A minibinder against an Rrf2 family transcriptional regulator

The target was an Rrf2 family transcriptional regulator from Planctomycetia, or possibly one domain of it: MWPSLHGGLTMHISAKTEYACVAILELASRFSDNAPVRIKDIAERHGIPNRFLVQILLQLKGAGLVISIRGASGGYRLAHSPKDISLGQVMAIVDGHANEVFQNSENSTPLSSVLLATWNQMLSQQTSQLHKISIADLLERSHGQSEAMYYI

The starting design was a minibinder of 93 residues: SEEEKKILEILELIKNIVEEEAKKVGVKIEGAEAYVSPDGDRVYYVAFFEDPEEAEKLKERLEEKFKEEFGSPNYEVHYIENFVVVERFKEEQ

Modelled complex:
Amino acid sequence: MWPSLHGGLTMHISAKTEYACVAILELASRFSDNAPVRIKDIAERHGIPNRFLVQILLQLKGAGLVISIRGASGGYRLAHSPKDISLGQVMAIVDGHANEVFQNSENSTPLSSVLLATWNQMLSQQTSQLHKISIADLLERSHGQSEAMYYI
Amino acid sequence: SEEEKKILEILELIKNIVEEEAKKVGVKIEGAEAYVSPDGDRVYYVAFFEDPEEAEKLKERLEEKFKEEFGSPNYEVHYIENFVVVERFKEEQ
């Protein structure tokens, strides 16, 4: 049995970030319907707490990824085609700078600098890969045509 | 920063108005949260209610209040389901 590398360099995905990505995928799956998707429908279908969902959708609206439709029968829609929204973009809007390793020691040395740079280079590569994955790509994979994504 | 100070001042003003008007109209705010768009151009204040009727009552009251106080096109009040959103956006130059 090989030891997992995930313990040292695993991507940390908060519940809020997970819920944001799922919400975007739900909106994307209904993009062609031209009707608002109700908050309660997203929450019930995916088991997302309402307070996270409202917060997430407003953040995404503020970033221009979704638009709101008002009233008791309102909801949300994507502002852009799913092919023009990346997974990395959604994660960055909601979670910000979760992808950096910062120095804990008080002194910077050649050895500690090399280590920190190496870790951040690997995390930067992960971030770059996430920005290359469109929401449309994920929808296509959900139809059973794509291999599972890997996080390293 | 100077921009963060401005945002906090805007949020405090909105919070005070929303709480005062909720008391006047007799609706109970179950919770409230604030958000800022990534570019800083939009500030959101959200008040949650038990049902859409309460959200609608407060929304109508707030629309009148913000129009009276500011007359400003850069405040918008609306509701979706059971929550009210007060949105402040930067005026274009």

The site on the target included a helix bearing R51, V54, Q55, L58 and K61, a loop running from I69 to G75, and the nearby I39, K40 and Y76. The binder faced it mainly with a four-stranded sheet. All structures and binding effects described here were computed, and none was measured. Each variant was compared with the reference, the best design up to that point, which was at first the starting design.

The first variant carried Y35F, in the binder's first strand, where the tyrosine lay against the target's Q55 and L58. When the change was introduced, predicted binding improved, and the variant became the reference. Phenylalanine kept the same partners, although the binder's F48 lost touch with the target's V54. The hydroxyl had shown no hydrogen bond to the target, so a wholly nonpolar ring probably suited the surface around L58 better.

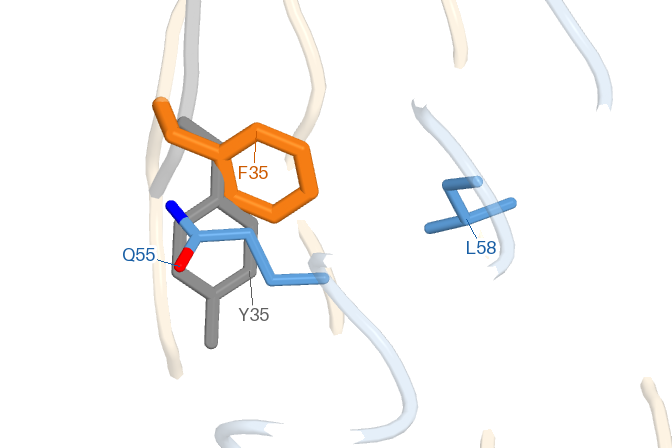
Y35F beside the target's Q55 and L58, with the old binder laid onto the new pose, the old side chain gray, the new one orange and target residues blue. Here and below, any dashes link polar atoms that lie close in one sampled model; a bond that most other predictions lack is treated as absent in the text.

V46L lengthened a side chain in the second strand that rested on the target's V54. The computed verdict was greatly reduced binding, and the change was discarded. No reliable bound arrangement emerged, so new contacts could not be assigned. Valine favors strands and takes up little room, and the extra reach of leucine may have crowded the target helix.

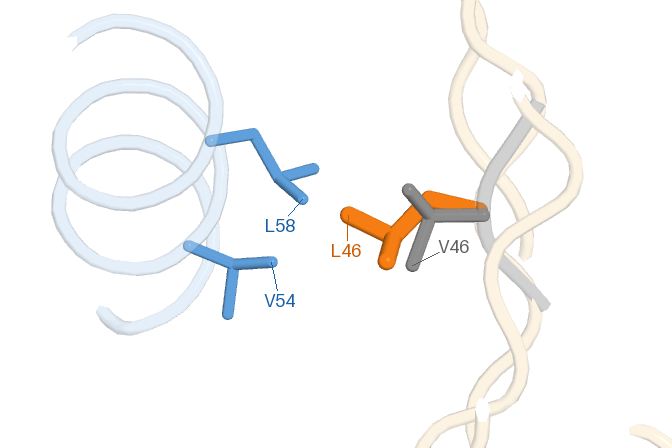
V46L with the target's V54 and L58.

E33K reversed the charge of a first-strand residue that touched the target's R51. Following this change, predicted binding was reduced, and the glutamate stayed. The lysine formed a hydrogen bond to the target's Q55 but gave up the contact with R51. A positive charge so near an arginine plausibly cost more than the new bond returned.

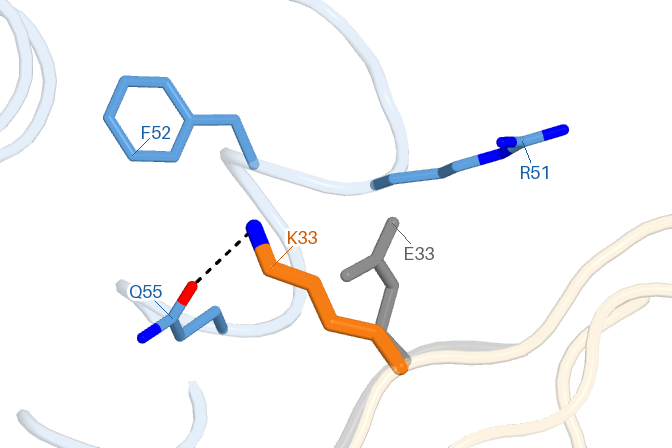
E33K with the target's R51, F52 and Q55.

Y79L replaced a third-strand tyrosine that lay against the target's G71 and A72 and shared a main-chain hydrogen bond with G71. It yielded a binder predicted to grip the target far less firmly than the reference, and was dropped. The complex could not be modelled with confidence. Glycine and alanine leave a loop's backbone exposed, and a flat ring may cover such a surface better than a branched aliphatic group.

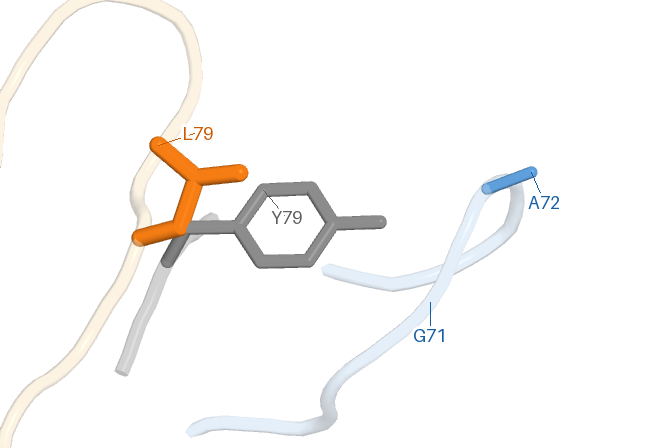
Y79L with the target's G71 and A72.

In the fourth strand, F83H altered a ring that contacted the target's I39, N50 and V54. When it entered the reference, modelled binding improved, and the histidine was carried forward. Of those partners it retained only V54, while the binder's F48 regained its own contact with that valine. The smaller, more polar ring may have let the sheet settle differently, though the contacts alone did not explain the gain.

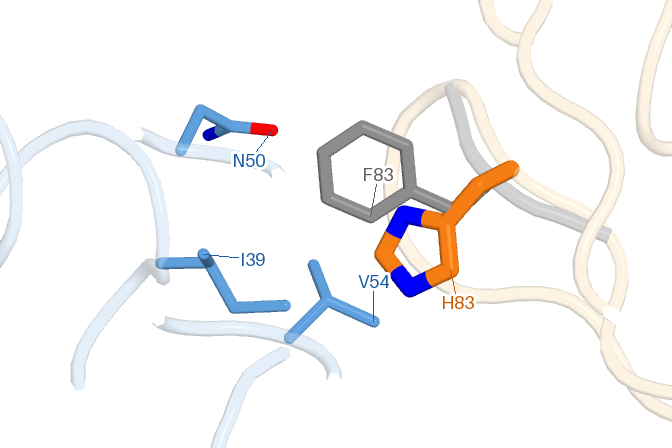
F83H with the target's I39, N50 and V54.

Y79W enlarged the ring over the target's G71 and A72, where the tyrosine now made a hydrogen bond to the backbone of A72 as well as its main-chain bond to G71. The verdict was essentially unchanged predicted binding, and the reference stood. Tryptophan preserved the packing and the G71 bond but lacked the bond to A72. Set beside the leucine result, this suggested that an aromatic face mattered more than the hydroxyl.

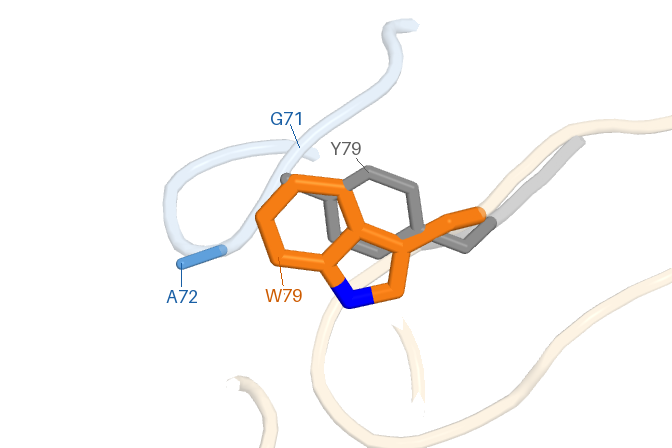
Y79W with the target's G71 and A72.

Y44F removed the hydroxyl from a second-strand tyrosine that leaned on the target's L58 and hydrogen-bonded to its backbone. Following the change, computed binding was reduced, so tyrosine was retained. The phenylalanine touched the target's G62 instead. The binder's F35 reached the target's Q59, and the binder's R42 came close to the like-charged K61 of the target. Unlike the hydroxyl at position 35, this one had a partner across the interface and probably helped hold its ring in place.

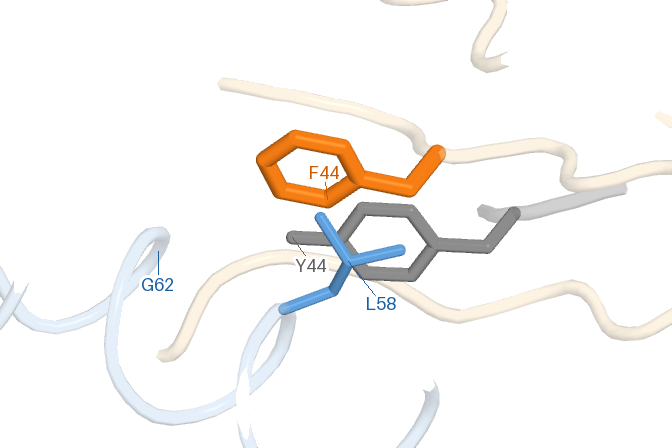
Y44F with the target's L58 and G62.

I80F put an aromatic ring in place of a third-strand isoleucine nestled against the target's G74 and Y76. The resulting binder was predicted to hold the target much less firmly and was set aside. It gave no dependable model of the complex. The ring may have been too bulky for this spot, which lay next to the main-chain bonds to the target loop.

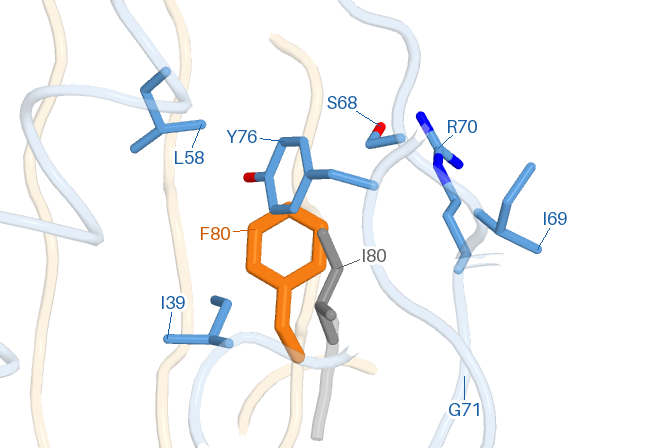
I80F with the target's I39, L58, S68, I69, R70, G71 and Y76.

I80K exchanged the same isoleucine, with its contacts to the target's G74 and Y76, for a long, charged residue. When lysine was introduced, predicted binding declined sharply, and the isoleucine remained. The binder's placement was again uncertain. Shielding a charge from water is costly without an opposite charge to meet it, and that was a likely difficulty here.

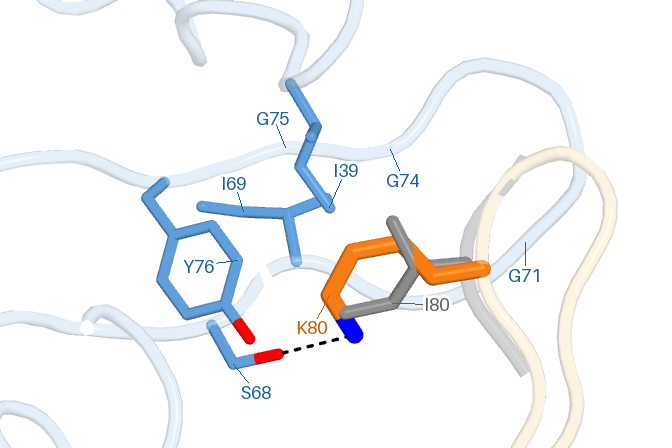
I80K with the target's I39, S68, I69, G71, G74, G75 and Y76.

E81Q neutralized a glutamate in the binder loop after the third strand. It had touched the target's R38 and I39, accepted hydrogen bonds from the backbone of I39 and K40, and made a main-chain bond to G71. The computed verdict was reduced binding, and the change was not kept. Glutamine held on to R38 and G71 but turned from I39 and K40 to bond with the backbone of G74. The binder's I80 gained contact with the target's G75, and its H83 with I39 and Y76, without making up the loss. A carboxylate is a strong acceptor for backbone NH groups, a role the neutral amide apparently could not fill.

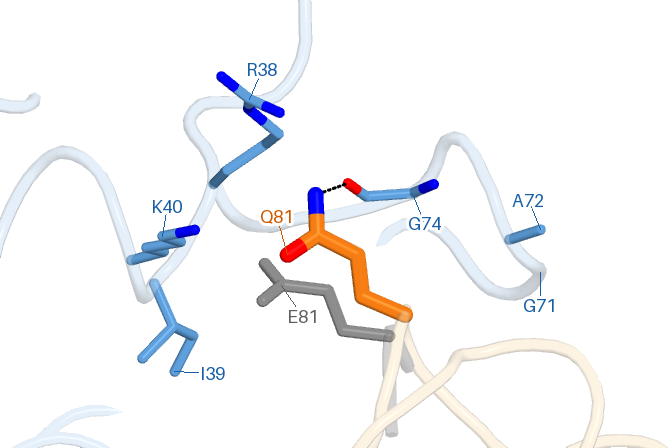
E81Q with the target's R38, I39, K40, G71, A72 and G74.

V85F enlarged a fourth-strand residue in contact with the target's L58. Following this change, predicted binding was about the same, and the reference was left as it was. The ring still met L58, while the binder's F35 gained the target's V54 and its I80 gained I39 and G75. However, the binder's F48 parted from R51 and V54, and its H83 from V54. The added bulk seemed to redistribute the packing with no net benefit.

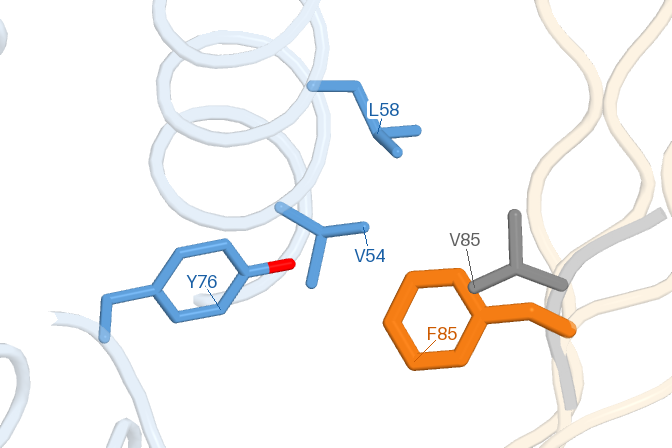
V85F with the target's V54, L58 and Y76.

E33Y replaced the glutamate that, in this reference, only grazed the target's R51. It yielded a binder expected to grip less firmly, and was not adopted. The tyrosine lay against the target's R51 and V54, the very residues with which the binder's F48 lost contact. The rigid ring may simply have displaced a useful neighbor.

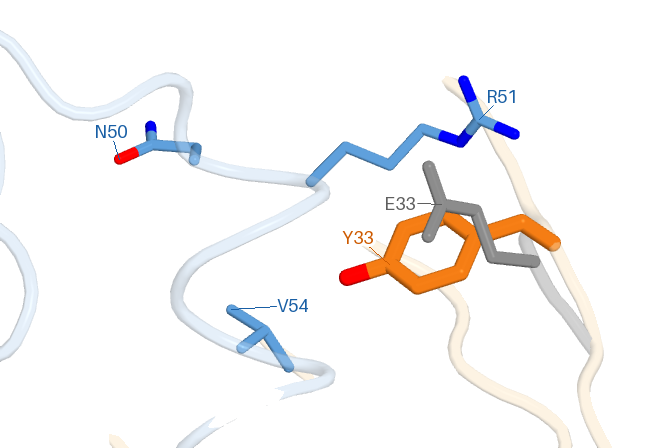
E33Y with the target's N50, R51 and V54.

E33M substituted a flexible, uncharged side chain for that glutamate and its slight contact with the target's R51. When methionine was introduced, predicted binding improved, and this variant became the reference. M33 settled against the target's R51 and Q55, while the binder's E81 lost a contact with the target's R38. Methionine could probably follow the hydrocarbon portions of these polar side chains without the charge of lysine or the bulk of tyrosine.

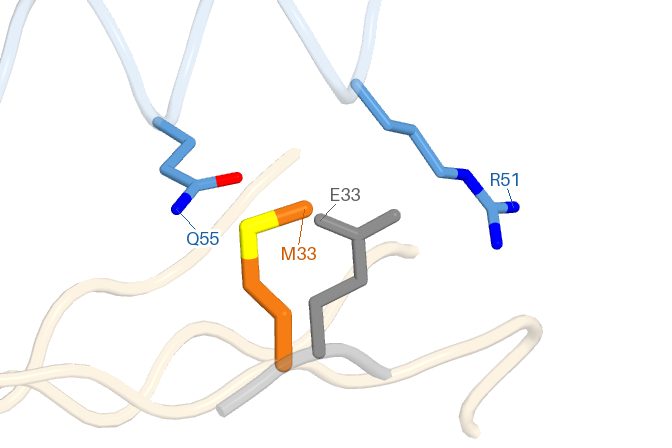
E33M with the target's R51 and Q55.

Y79W was then tried in the new reference, where tyrosine still covered the target's G71 and A72 and kept its main-chain bond to G71. The modelled verdict was little change in binding, and tyrosine stayed. Tryptophan reproduced those contacts, again suggesting that either ring could serve.

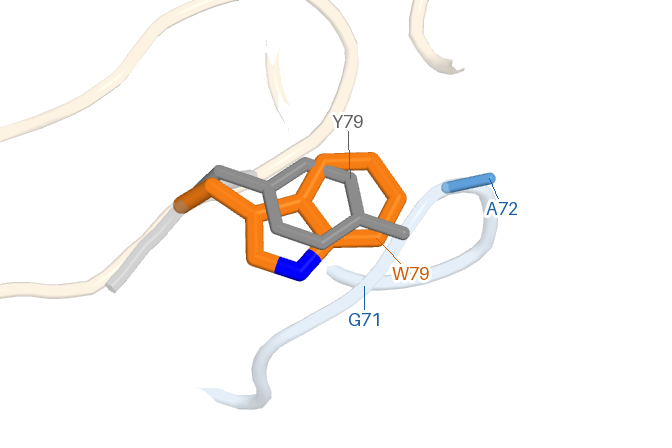
Y79W, in the design carrying M33, with the target's G71 and A72.

H78Y altered a third-strand histidine that rested against the target's R70. Following the change, predicted binding was enhanced, and it was carried forward. Tyrosine kept the contact with R70 and added a hydrogen bond to the target's K61. Its greater length probably allowed it to link the target's loop and helix, with the ring against one and the hydroxyl reaching the other.

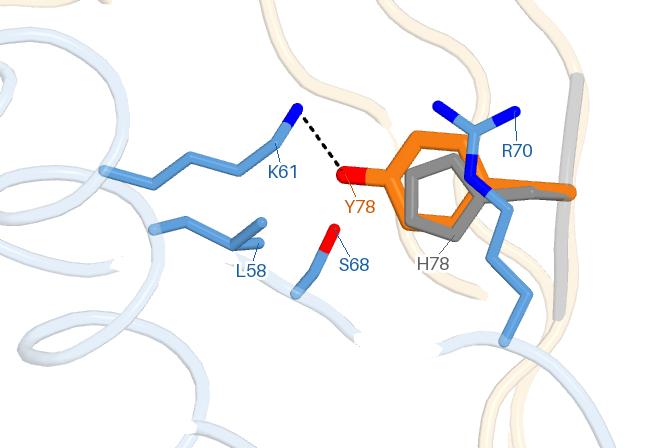
H78Y with the target's L58, K61, S68 and R70.

I80F was revisited with M33 and Y78 in place, the isoleucine still lying against the target's G74 and Y76. It yielded a binder predicted to grip less firmly than the reference, and was rejected, though the decline was milder than before. This time the ring could be placed, among the target's I39, S68, I69, R70 and Y76. Meanwhile the binder's Y44 lost its bond to the backbone of the target's L58, and the binder's P52 left the target's A72. The ring appeared to win room for itself by disturbing contacts elsewhere.

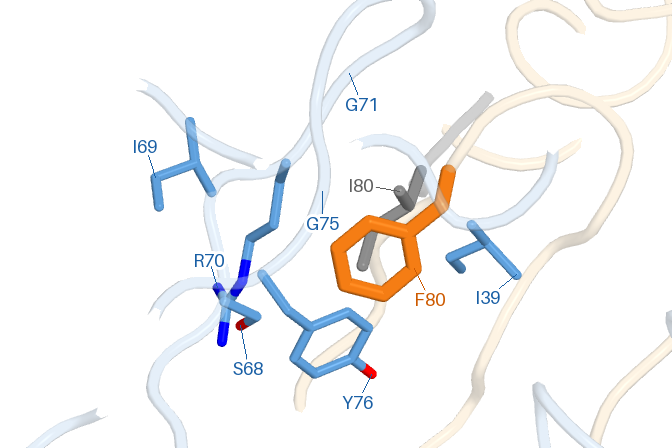
I80F, in the design carrying M33 and Y78, with the target's I39, S68, I69, R70, G71, G75 and Y76.

G31D added an acidic side chain in the first strand, where glycine had only brushed the target's R51. When it was introduced, computed binding held roughly steady, and the glycine was kept. The aspartate formed a salt bridge with R51, and the backbone of the binder's A32 also bonded to that arginine. The binder's M33 gained contact with the target's V54, and its E81 with R38. These additions did not account for the flat result, although a surface salt bridge often returns little more than the water it displaces.

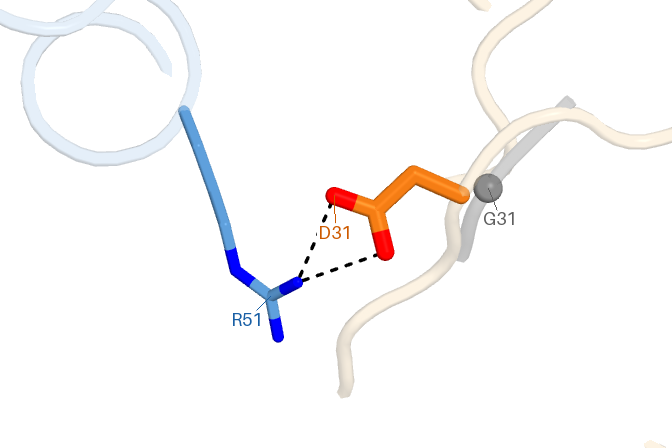
G31D with the target's R51.

The best design combined Y35F, F83H, E33M and H78Y. It was predicted to bind far better than the starting design, with a confidently modelled interface, and had this sequence: SEEEKKILEILELIKNIVEEEAKKVGVKIEGAMAFVSPDGDRVYYVAFFEDPEEAEKLKERLEEKFKEEFGSPNYEVYYIENHVVVERFKEEQ

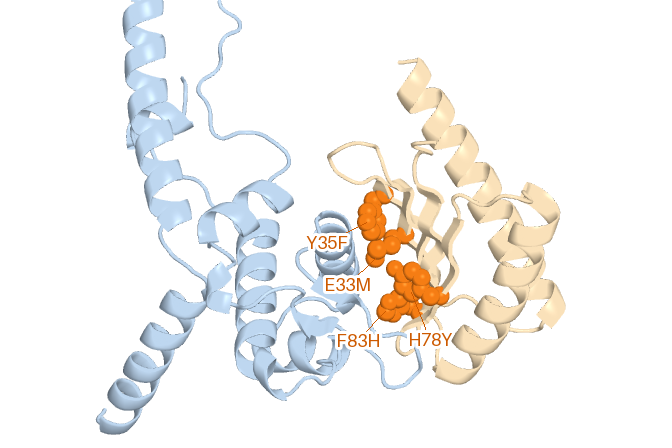
The final complex, with the target pale blue, the binder pale orange and the side chains that differ from the start shown as orange spheres.

Along the target helix, the predictions favored a closely fitted, largely nonpolar binder surface: methionine at 33 against R51 and Q55, phenylalanine at 35 against L58, and a small valine at 46. At binder position 83, histidine was preferred to phenylalanine beside the target's V54. Tyrosines suited binder positions 44 and 78, where they could bond to the target's L58 backbone and K61. Around the target loop, the predictions favored an aromatic ring at 79 over G71 and A72, a compact isoleucine at 80 against Y76, and a glutamate at 81 to meet the backbone of I39 and K40. The binder's E76 and E87 formed salt bridges with the target's R70 and K61, but were never varied.

The predictions weighed against lysine or a large ring at binder positions 33 and 80, leucine at 46 or 79, and removal of the hydroxyl at 44 or the charge at 81. More bulk at 85 and an extra salt bridge at 31 brought no clear predicted gain. Overall, the models favored side chains that fitted their own patch of the target while leaving the binder's hydrogen bonds to the target backbone intact.